User: The target is 30S ribosomal protein S20 from Lactobacillus: MAQSKEEHRIKNREAMRRKRAALREAAANGNKDAQETIKNYNARQNSLMNNKRKELIAKAKAGDKDAQEKLKAQRAKNALSLVYSYIKNKASLDELDELEFLAKNRLSYLEK

The starting minibinder is: SGFEAAIAFLDEAATNPSLSPGARAVFALAVPDLRELESGRDPRSAQRLFFLLVREMRRRRRRR

Backbone model:
């Protein structure tokens, strides 16, 4: 009856998802403690990401090939994040209709 | 090829005059970064963008 490392990681991930979902629901309902908790979590995550990014950039500038490849992947992930954010927060309904049309055309080529 | 379809989608959107200049700029910036990926090929990128778009359309319609 031994739990594998993967089973343990899955269980922890699901518990964290439920905890975050409950926190978001409380914040949406006006709970100020929940709103402040989310704000502090986001600020800490931003600080950690900035420090990691600075270190990666410095290694890439020094010629570290692994750092250069990792930085490329991070830039692509960030670029996709900006696209998702535009679609989520800024695109008009007319723009969303046009983007859906373009996406459907590309998806028809992926039937296989 | 899903990755290539996603890049083609973004590239077409980046030059589509039916979209605002801001939209075209965001999509145009993403294309070179995605093309440089060697190990990050994501065959579901077009599907993810499509599903995100459909979900966002439904969410914004519910606001009305």
């Amino acid at each position: 009856m031994a739990q594998s490392k993967e089973e343990h990681r899955i269980k922890n991930r699901e518990a964290m998802r439920r905890k975050r979902a409950a926190l978001r629901e409380a914040a949406a309902n006006g709970n100020k403690d929940a709103q402040e908790t989310i704000k502090n979590y986001n600020a800490r995550q931003n600080s950690l990401m900035n420090n990691k990014r600075k270190e990666l950039i410095a290694k890439a500038k020094a010629g570290d090939k692994d750092a250069q490849e990792k930085l490329k992947a991070q830039r692509a992930k960030n670029a996709l994040s900006l696209v998702y954010s535009y679609i989520k927060n800024k695109a008009s309904l007319d723009e969303l209709d046009e983007l859906e049309f373009l996406a459907k055309n590309r998806l028809s080529y992926l039937e296989k | 090829s899903g990755f290539e379809a996603a890049i083609a989608f973004l590239d077409e959107a980046a030059t589509n005059p039916s979209l605002s200049p801001g939209a075209r700029a965001v999509f145009a910036l993403a294309v070179p970064d995605l093309r440089e990926l060697e190990s990050g090929r994501d065959p579901r990128s077009a599907q993810r963008l499509f599903f995100l778009l459909v979900r966002e359309m439904r969410r914004r319609r519910r606001r009305r």

Where do they meet?

Advisor: The binder's three helices lie against a mostly helical target surface, where hydrophobic Leu80, Val83, Ile87 and Leu99 are flanked by charged Arg75, Glu95, Glu98 and Arg106. All structures and outcomes here are computed, with no assay behind them.

User: What do the binder substitutions Asn16Ser, Gly22Glu and Leu37Tyr do?

Advisor: Together they are predicted to strengthen binding. Ser16 keeps the hydrogen bond to target Glu98, Glu22 gains a salt bridge to target Lys90, and the larger Tyr37 reaches target Lys72 as well as Ala73 and Ala76. The pose also shifts, so credit is hard to assign. This becomes the parent, the best design so far, on which the next is built.

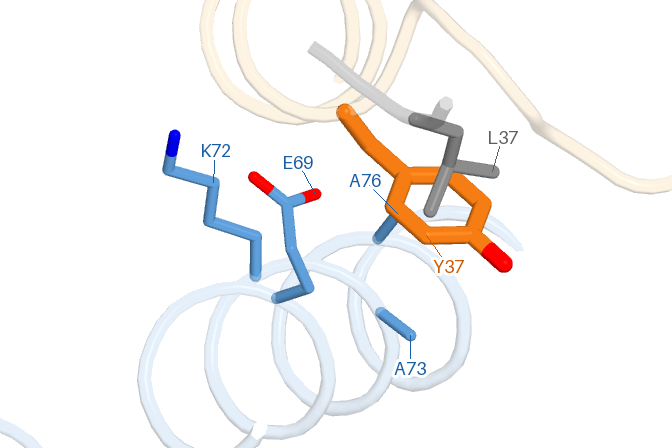
Leu37Tyr near target Lys72, Ala73 and Ala76, with the old side chain gray, the new orange and target residues blue. In every panel, a dashed line is a polar contact in that particular model; only those that persist from model to model count as bonds in the text.

User: And Gly2Ala, Ala8Ile, Phe9Asn and Glu36Lys?

Advisor: Predicted binding is greatly reduced, with no reliable pose, so the parent stays. Binder Phe9 covers target Leu99, Leu102 and Ala103, which small, polar asparagine probably cannot do. Lys36 also puts a positive charge where glutamate pairs with target Arg75.

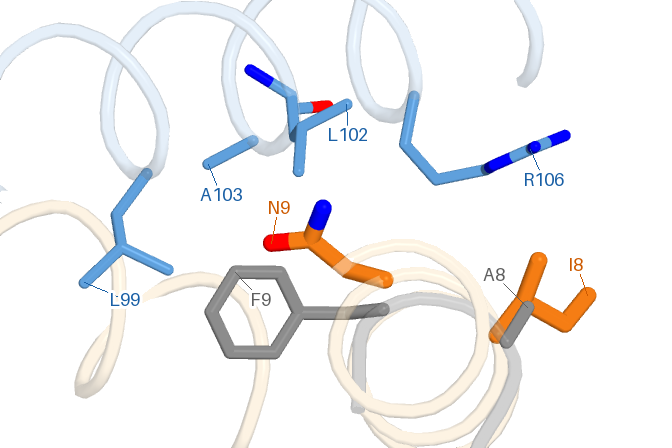
Phe9Asn and Ala8Ile with target Leu99, Leu102, Ala103 and Arg106.

User: What about Ala5Met, Ala30Phe, Leu53Ala and Arg64Glu?

Advisor: That design ranks far worse and is dropped. The model cannot place it confidently, but phenylalanine may be too large where binder Ala30 meets target Ala79, and shortening Leu53 probably sacrifices packing against target Ile87.

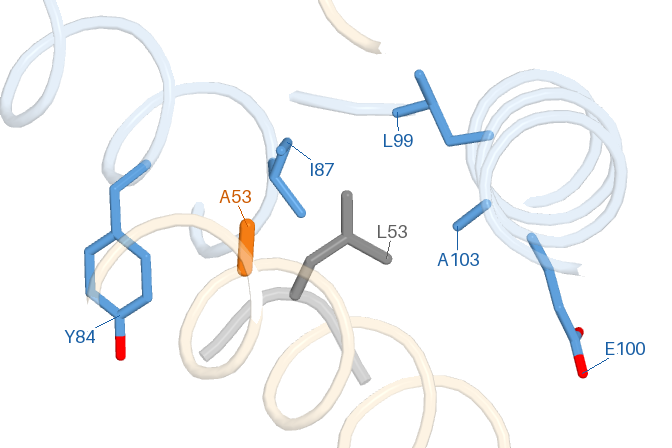
Leu53Ala with target Tyr84, Ile87 and Leu99.

User: How do Leu19Phe, Leu34Thr and Arg61Lys fare?

Advisor: The predicted effect is strongly negative, leaving no dependable complex. In the parent, which stays, Leu19 fits against target Glu95, Glu98 and Leu99, Leu34 against target Ala76 and Leu80, and Arg61 pairs with target Asp97 and Glu100. Altered shape or reach could disturb any of these.

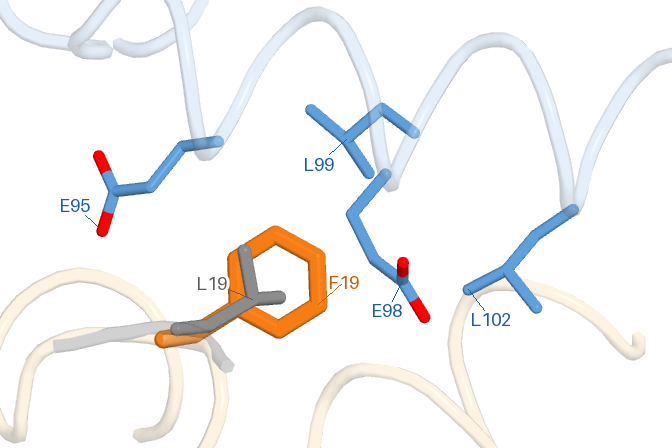
Leu19Phe with target Glu95, Glu98, Leu99 and Leu102.

User: What does Glu12Gln do alone?

Advisor: Predicted binding is improved, and Gln12 is carried forward. It still touches target Leu102 and trades a salt bridge with target Arg106 for a hydrogen bond. Binder Leu49 and Phe50 gain contacts with target Tyr84 and Ala103. A charge seems unnecessary here, though the contacts do not clearly explain the gain.

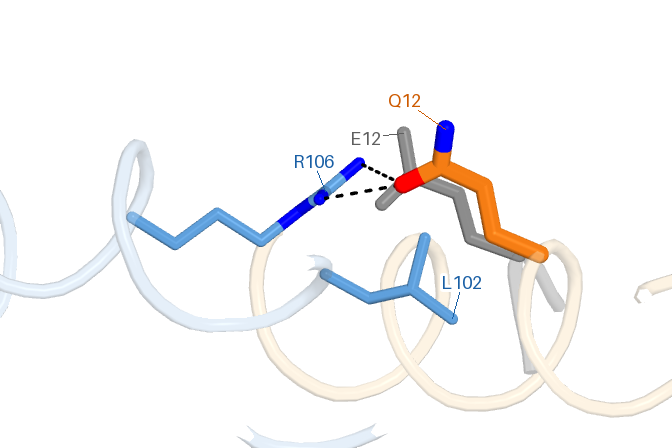
Glu12Gln with target Leu102 and Arg106.

User: And Ala23Trp?

Advisor: It is predicted to weaken binding greatly and is discarded. Binder Ala23 sits against target Tyr86, and with tryptophan no credible pose emerges. The bulky double ring probably exceeds the available room.

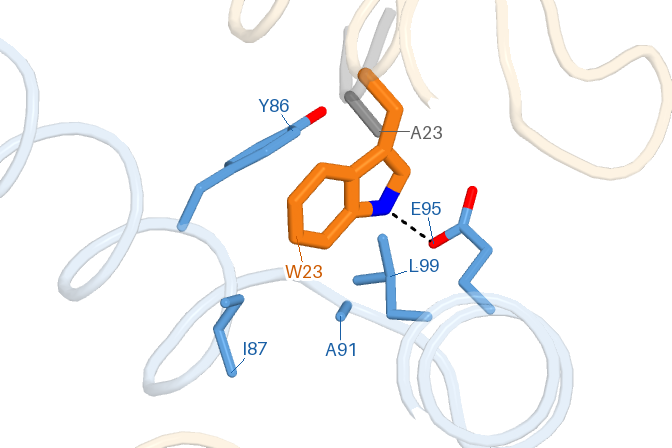
Ala23Trp with target Tyr86, Ile87, Ala91 and Glu95.

User: What happens with Ala6Thr, Ser18Arg, Phe50Ser and Phe51Tyr?

Advisor: The design ranks better and becomes the parent. Binder Arg18 adds a salt bridge to target Glu98, a plausible benefit. Ser50 gives up phenylalanine's packing on target Ala103, Arg106 and Leu110, while binder Phe9 gains target Arg106 and Leu107. Thr6 only grazes the target, and Tyr51 has no lasting contact.

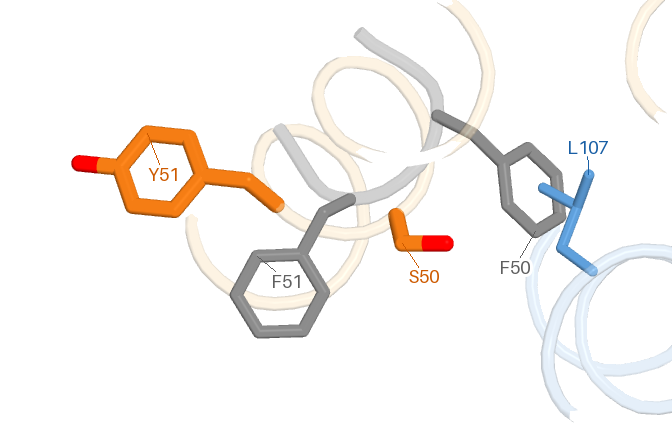
Phe50Ser and Phe51Tyr near target Leu107, with the old binder overlaid on the new pose.

User: And Met57Ala with Arg60Glu?

Advisor: The predicted effect is positive, so both are kept. Ala57 loses methionine's packing on target Leu96 and Asp97. Glu60 loses a hydrogen bond to the backbone of target Ala91 but rests against target Leu93 and Leu96. Binder Glu56 and Arg61 gain target Ile87 and Leu93, respectively, so the third helix may settle more comfortably.

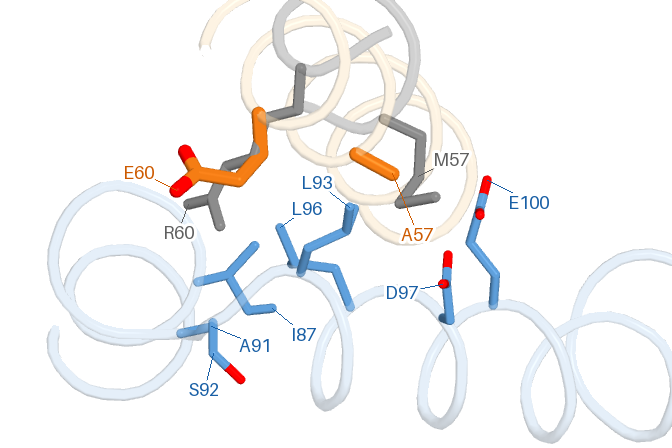
Arg60Glu and Met57Ala with target Ala91, Leu93, Leu96 and Asp97.

User: What of Ala13Val, Glu22Ala, Leu34Ala and Arg61Gln?

Advisor: They rank far worse, without a trustworthy pose, and are set aside. Neutral Gln61 cannot keep the salt bridges to target Asp97 and Glu100, nor Ala22 the one to target Lys90. Ala34 offers less surface to target Leu80. Which loss matters is unresolved.

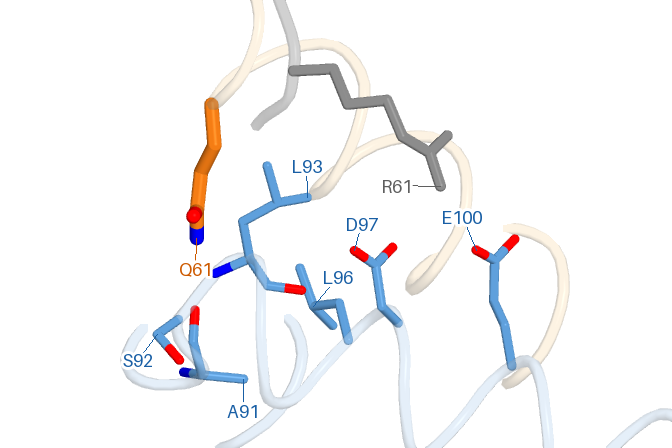
Arg61Gln overlaid on the earlier pose, with target Leu93, Asp97 and Glu100.

User: How about Ala8Asp, Ala13Arg, Val26Tyr and Leu49Val?

Advisor: Predicted binding is sharply reduced, the placement is uncertain, and the parent stays. Tyrosine may crowd the spot where binder Val26 meets target Leu82 and Val83. Arg13 brings a long, charged side chain near target Leu99 and Leu102, and Val49 may fall short of target Tyr84.

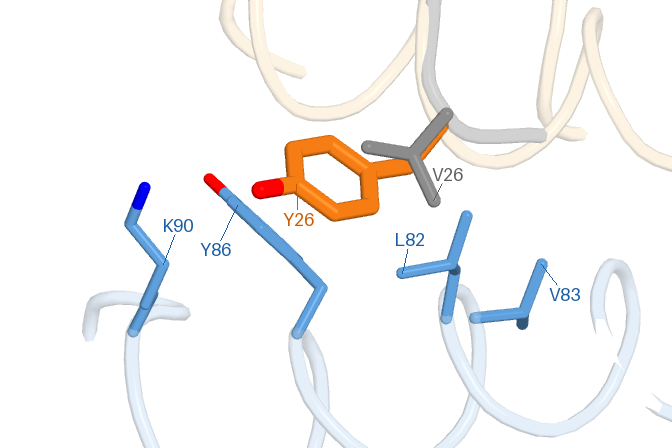
Val26Tyr with target Leu82, Val83, Tyr86 and Lys90.

User: And Leu10Phe, Glu22Gly, Leu49Phe and Leu53Phe?

Advisor: This combination is predicted to strengthen binding and becomes the parent. In a shifted pose, binder Phe10 adds target Leu80 to its Val83 contact, Phe49 lies against target Tyr84, and Phe53 spans target Tyr84, Ile87 and Lys88. Broader aromatic packing may outweigh the losses, including position 22's salt bridge to target Lys90 and Gln12's hydrogen bond to target Arg106.

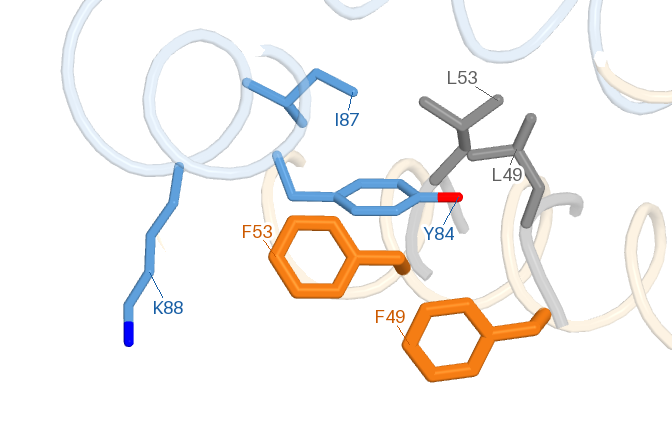
Leu53Phe and Leu49Phe with target Tyr84, Ile87 and Lys88, the old binder overlaid on the new pose.

User: What does Ala23Ile do?

Advisor: Predicted binding is essentially unchanged, so the parent keeps alanine. Binder Ile23 touches target Ala91 in place of Tyr86. The position apparently accepts moderate growth without benefit, though not tryptophan's bulk.

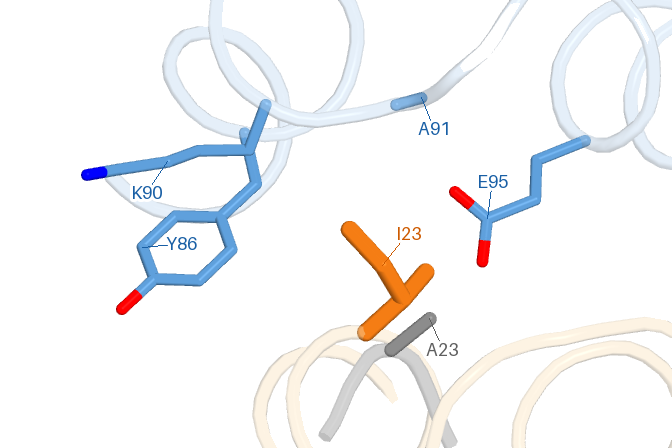
Ala23Ile with target Tyr86, Lys90 and Ala91.

User: And Ala30Glu, Glu36Tyr, Pro43Ala and Arg44Glu?

Advisor: The predicted effect is strongly negative, and none is kept. Binder Glu30 forms a salt bridge with target Arg75, but Tyr36 loses its own link to that residue and its packing on target Lys72. Reversing the charge at binder position 44 removes the salt bridge to target Glu111. The new pairing apparently cannot compensate.

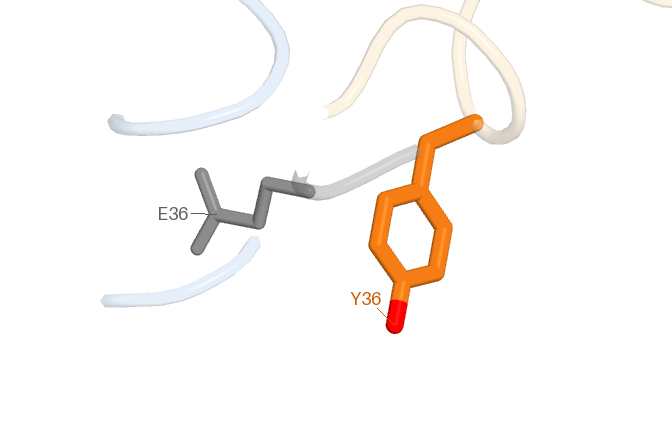
Glu36Tyr, with the old binder overlaid on the new pose and no target residue close enough to draw.

User: What about Ser16Asp, Asp33Leu and Arg61Trp?

Advisor: They are predicted to weaken binding greatly, with no convincing pose, so the parent stays. Binder Asp16 could repel target Glu98, and Leu33 removes a negative charge beside target Arg75. Tryptophan is unlikely to reproduce Arg61's hydrogen bonds to the backbone of target Lys88 and Ala91.

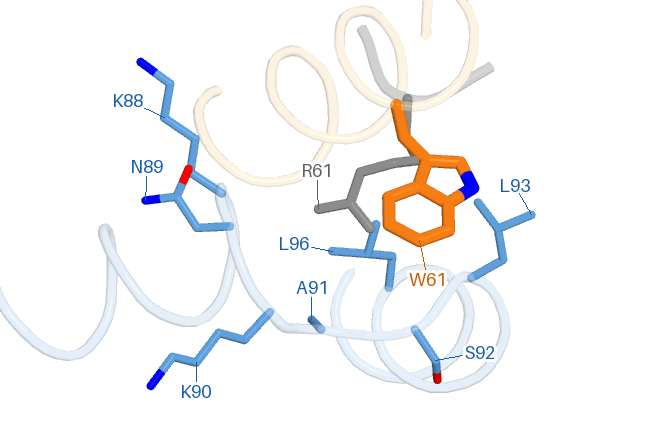
Arg61Trp with target Lys88, Ala91, Leu93 and Leu96.

User: How do Ser50Tyr and Phe53Leu compare?

Advisor: This pair ranks far worse and is dropped. Binder Tyr50 loses serine's hydrogen bond to target Tyr84 and only brushes target Leu80, Val83 and Ile87. Leu53 keeps target Tyr84 and Ile87 but loses Lys88. Leucine serves in earlier parents, so the bulk at position 50 may be the larger problem, though neither substitution is isolated.

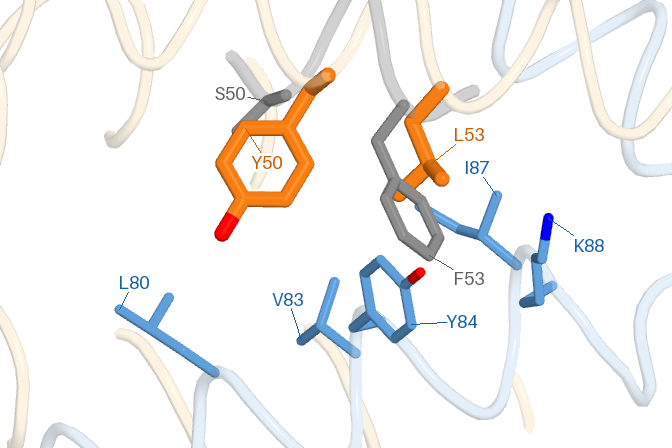
Phe53Leu and Ser50Tyr with target Val83, Tyr84, Ile87 and Lys88.

User: And Ala30Leu with Ala57Asp?

Advisor: Predicted binding is greatly reduced, with no secure pose, and both are rejected. Leucine may crowd target Ala79, while Asp57 puts a charge where alanine meets hydrophobic target Ile87.

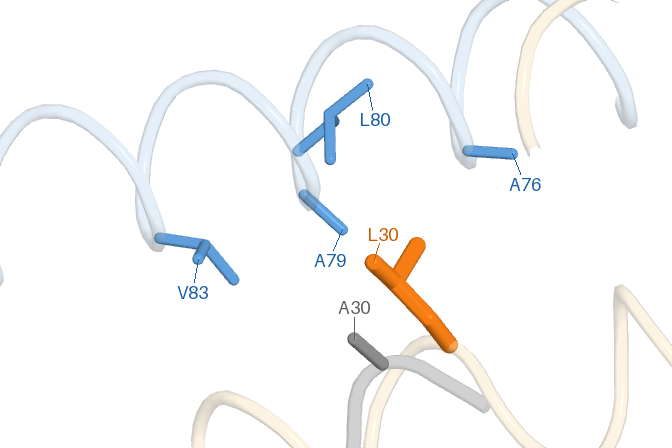
Ala30Leu with target Ala76, Ala79, Leu80 and Val83.

User: Which design is best overall?

Advisor: The one completed by Leu10Phe, Glu22Gly, Leu49Phe and Leu53Phe. It ranks far better than the start and has a confident predicted interface.

Its sequence is: SGFEATIAFFDQAATSPRLSPGARAVFALAVPDLREYESGRDPRSAQRFSYLFVREARRERRRR

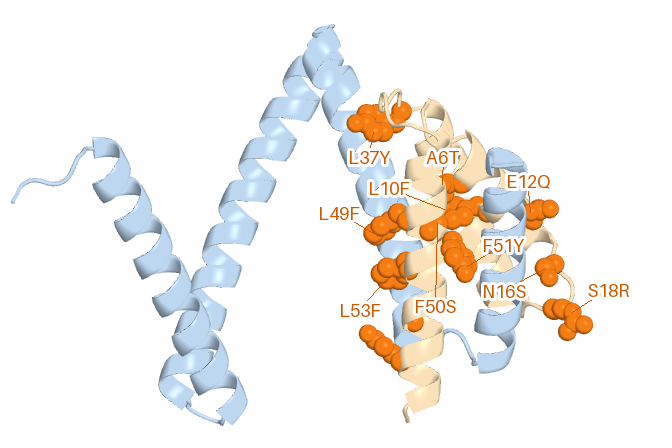
The final complex, with the target pale blue, the binder pale orange and side chains differing from the start as orange spheres.

User: What does this target want from a binder?

Advisor: The predictions favor a hydrophobic, largely aromatic center. Binder Phe9, Leu19 and Phe27 surround target Leu99, Phe10 and Leu34 cover target Leu80, and Phe49 and Phe53 meet target Tyr84. Small residues suit binder positions 23, 30, 50 and 57.

Around that center, they favor matched polar partners: binder Glu36 for target Arg75, Arg44 for target Glu111, Arg58 for target Asp97 and Glu100, and Arg61 for the target backbone at Lys88 and Ala91. Binder Ser16 and Ser20 hydrogen-bond to target Glu98 and Glu95, and neutral glutamine is preferred to glutamate at binder position 12.

In the binder, they argue against tryptophan at 23, enlarging Ala30, shrinking Phe9 or Leu34, replacing Arg61, and placing like charges opposite the target's. Only the tryptophan warning rests on a lone substitution; the others are inferred from combinations.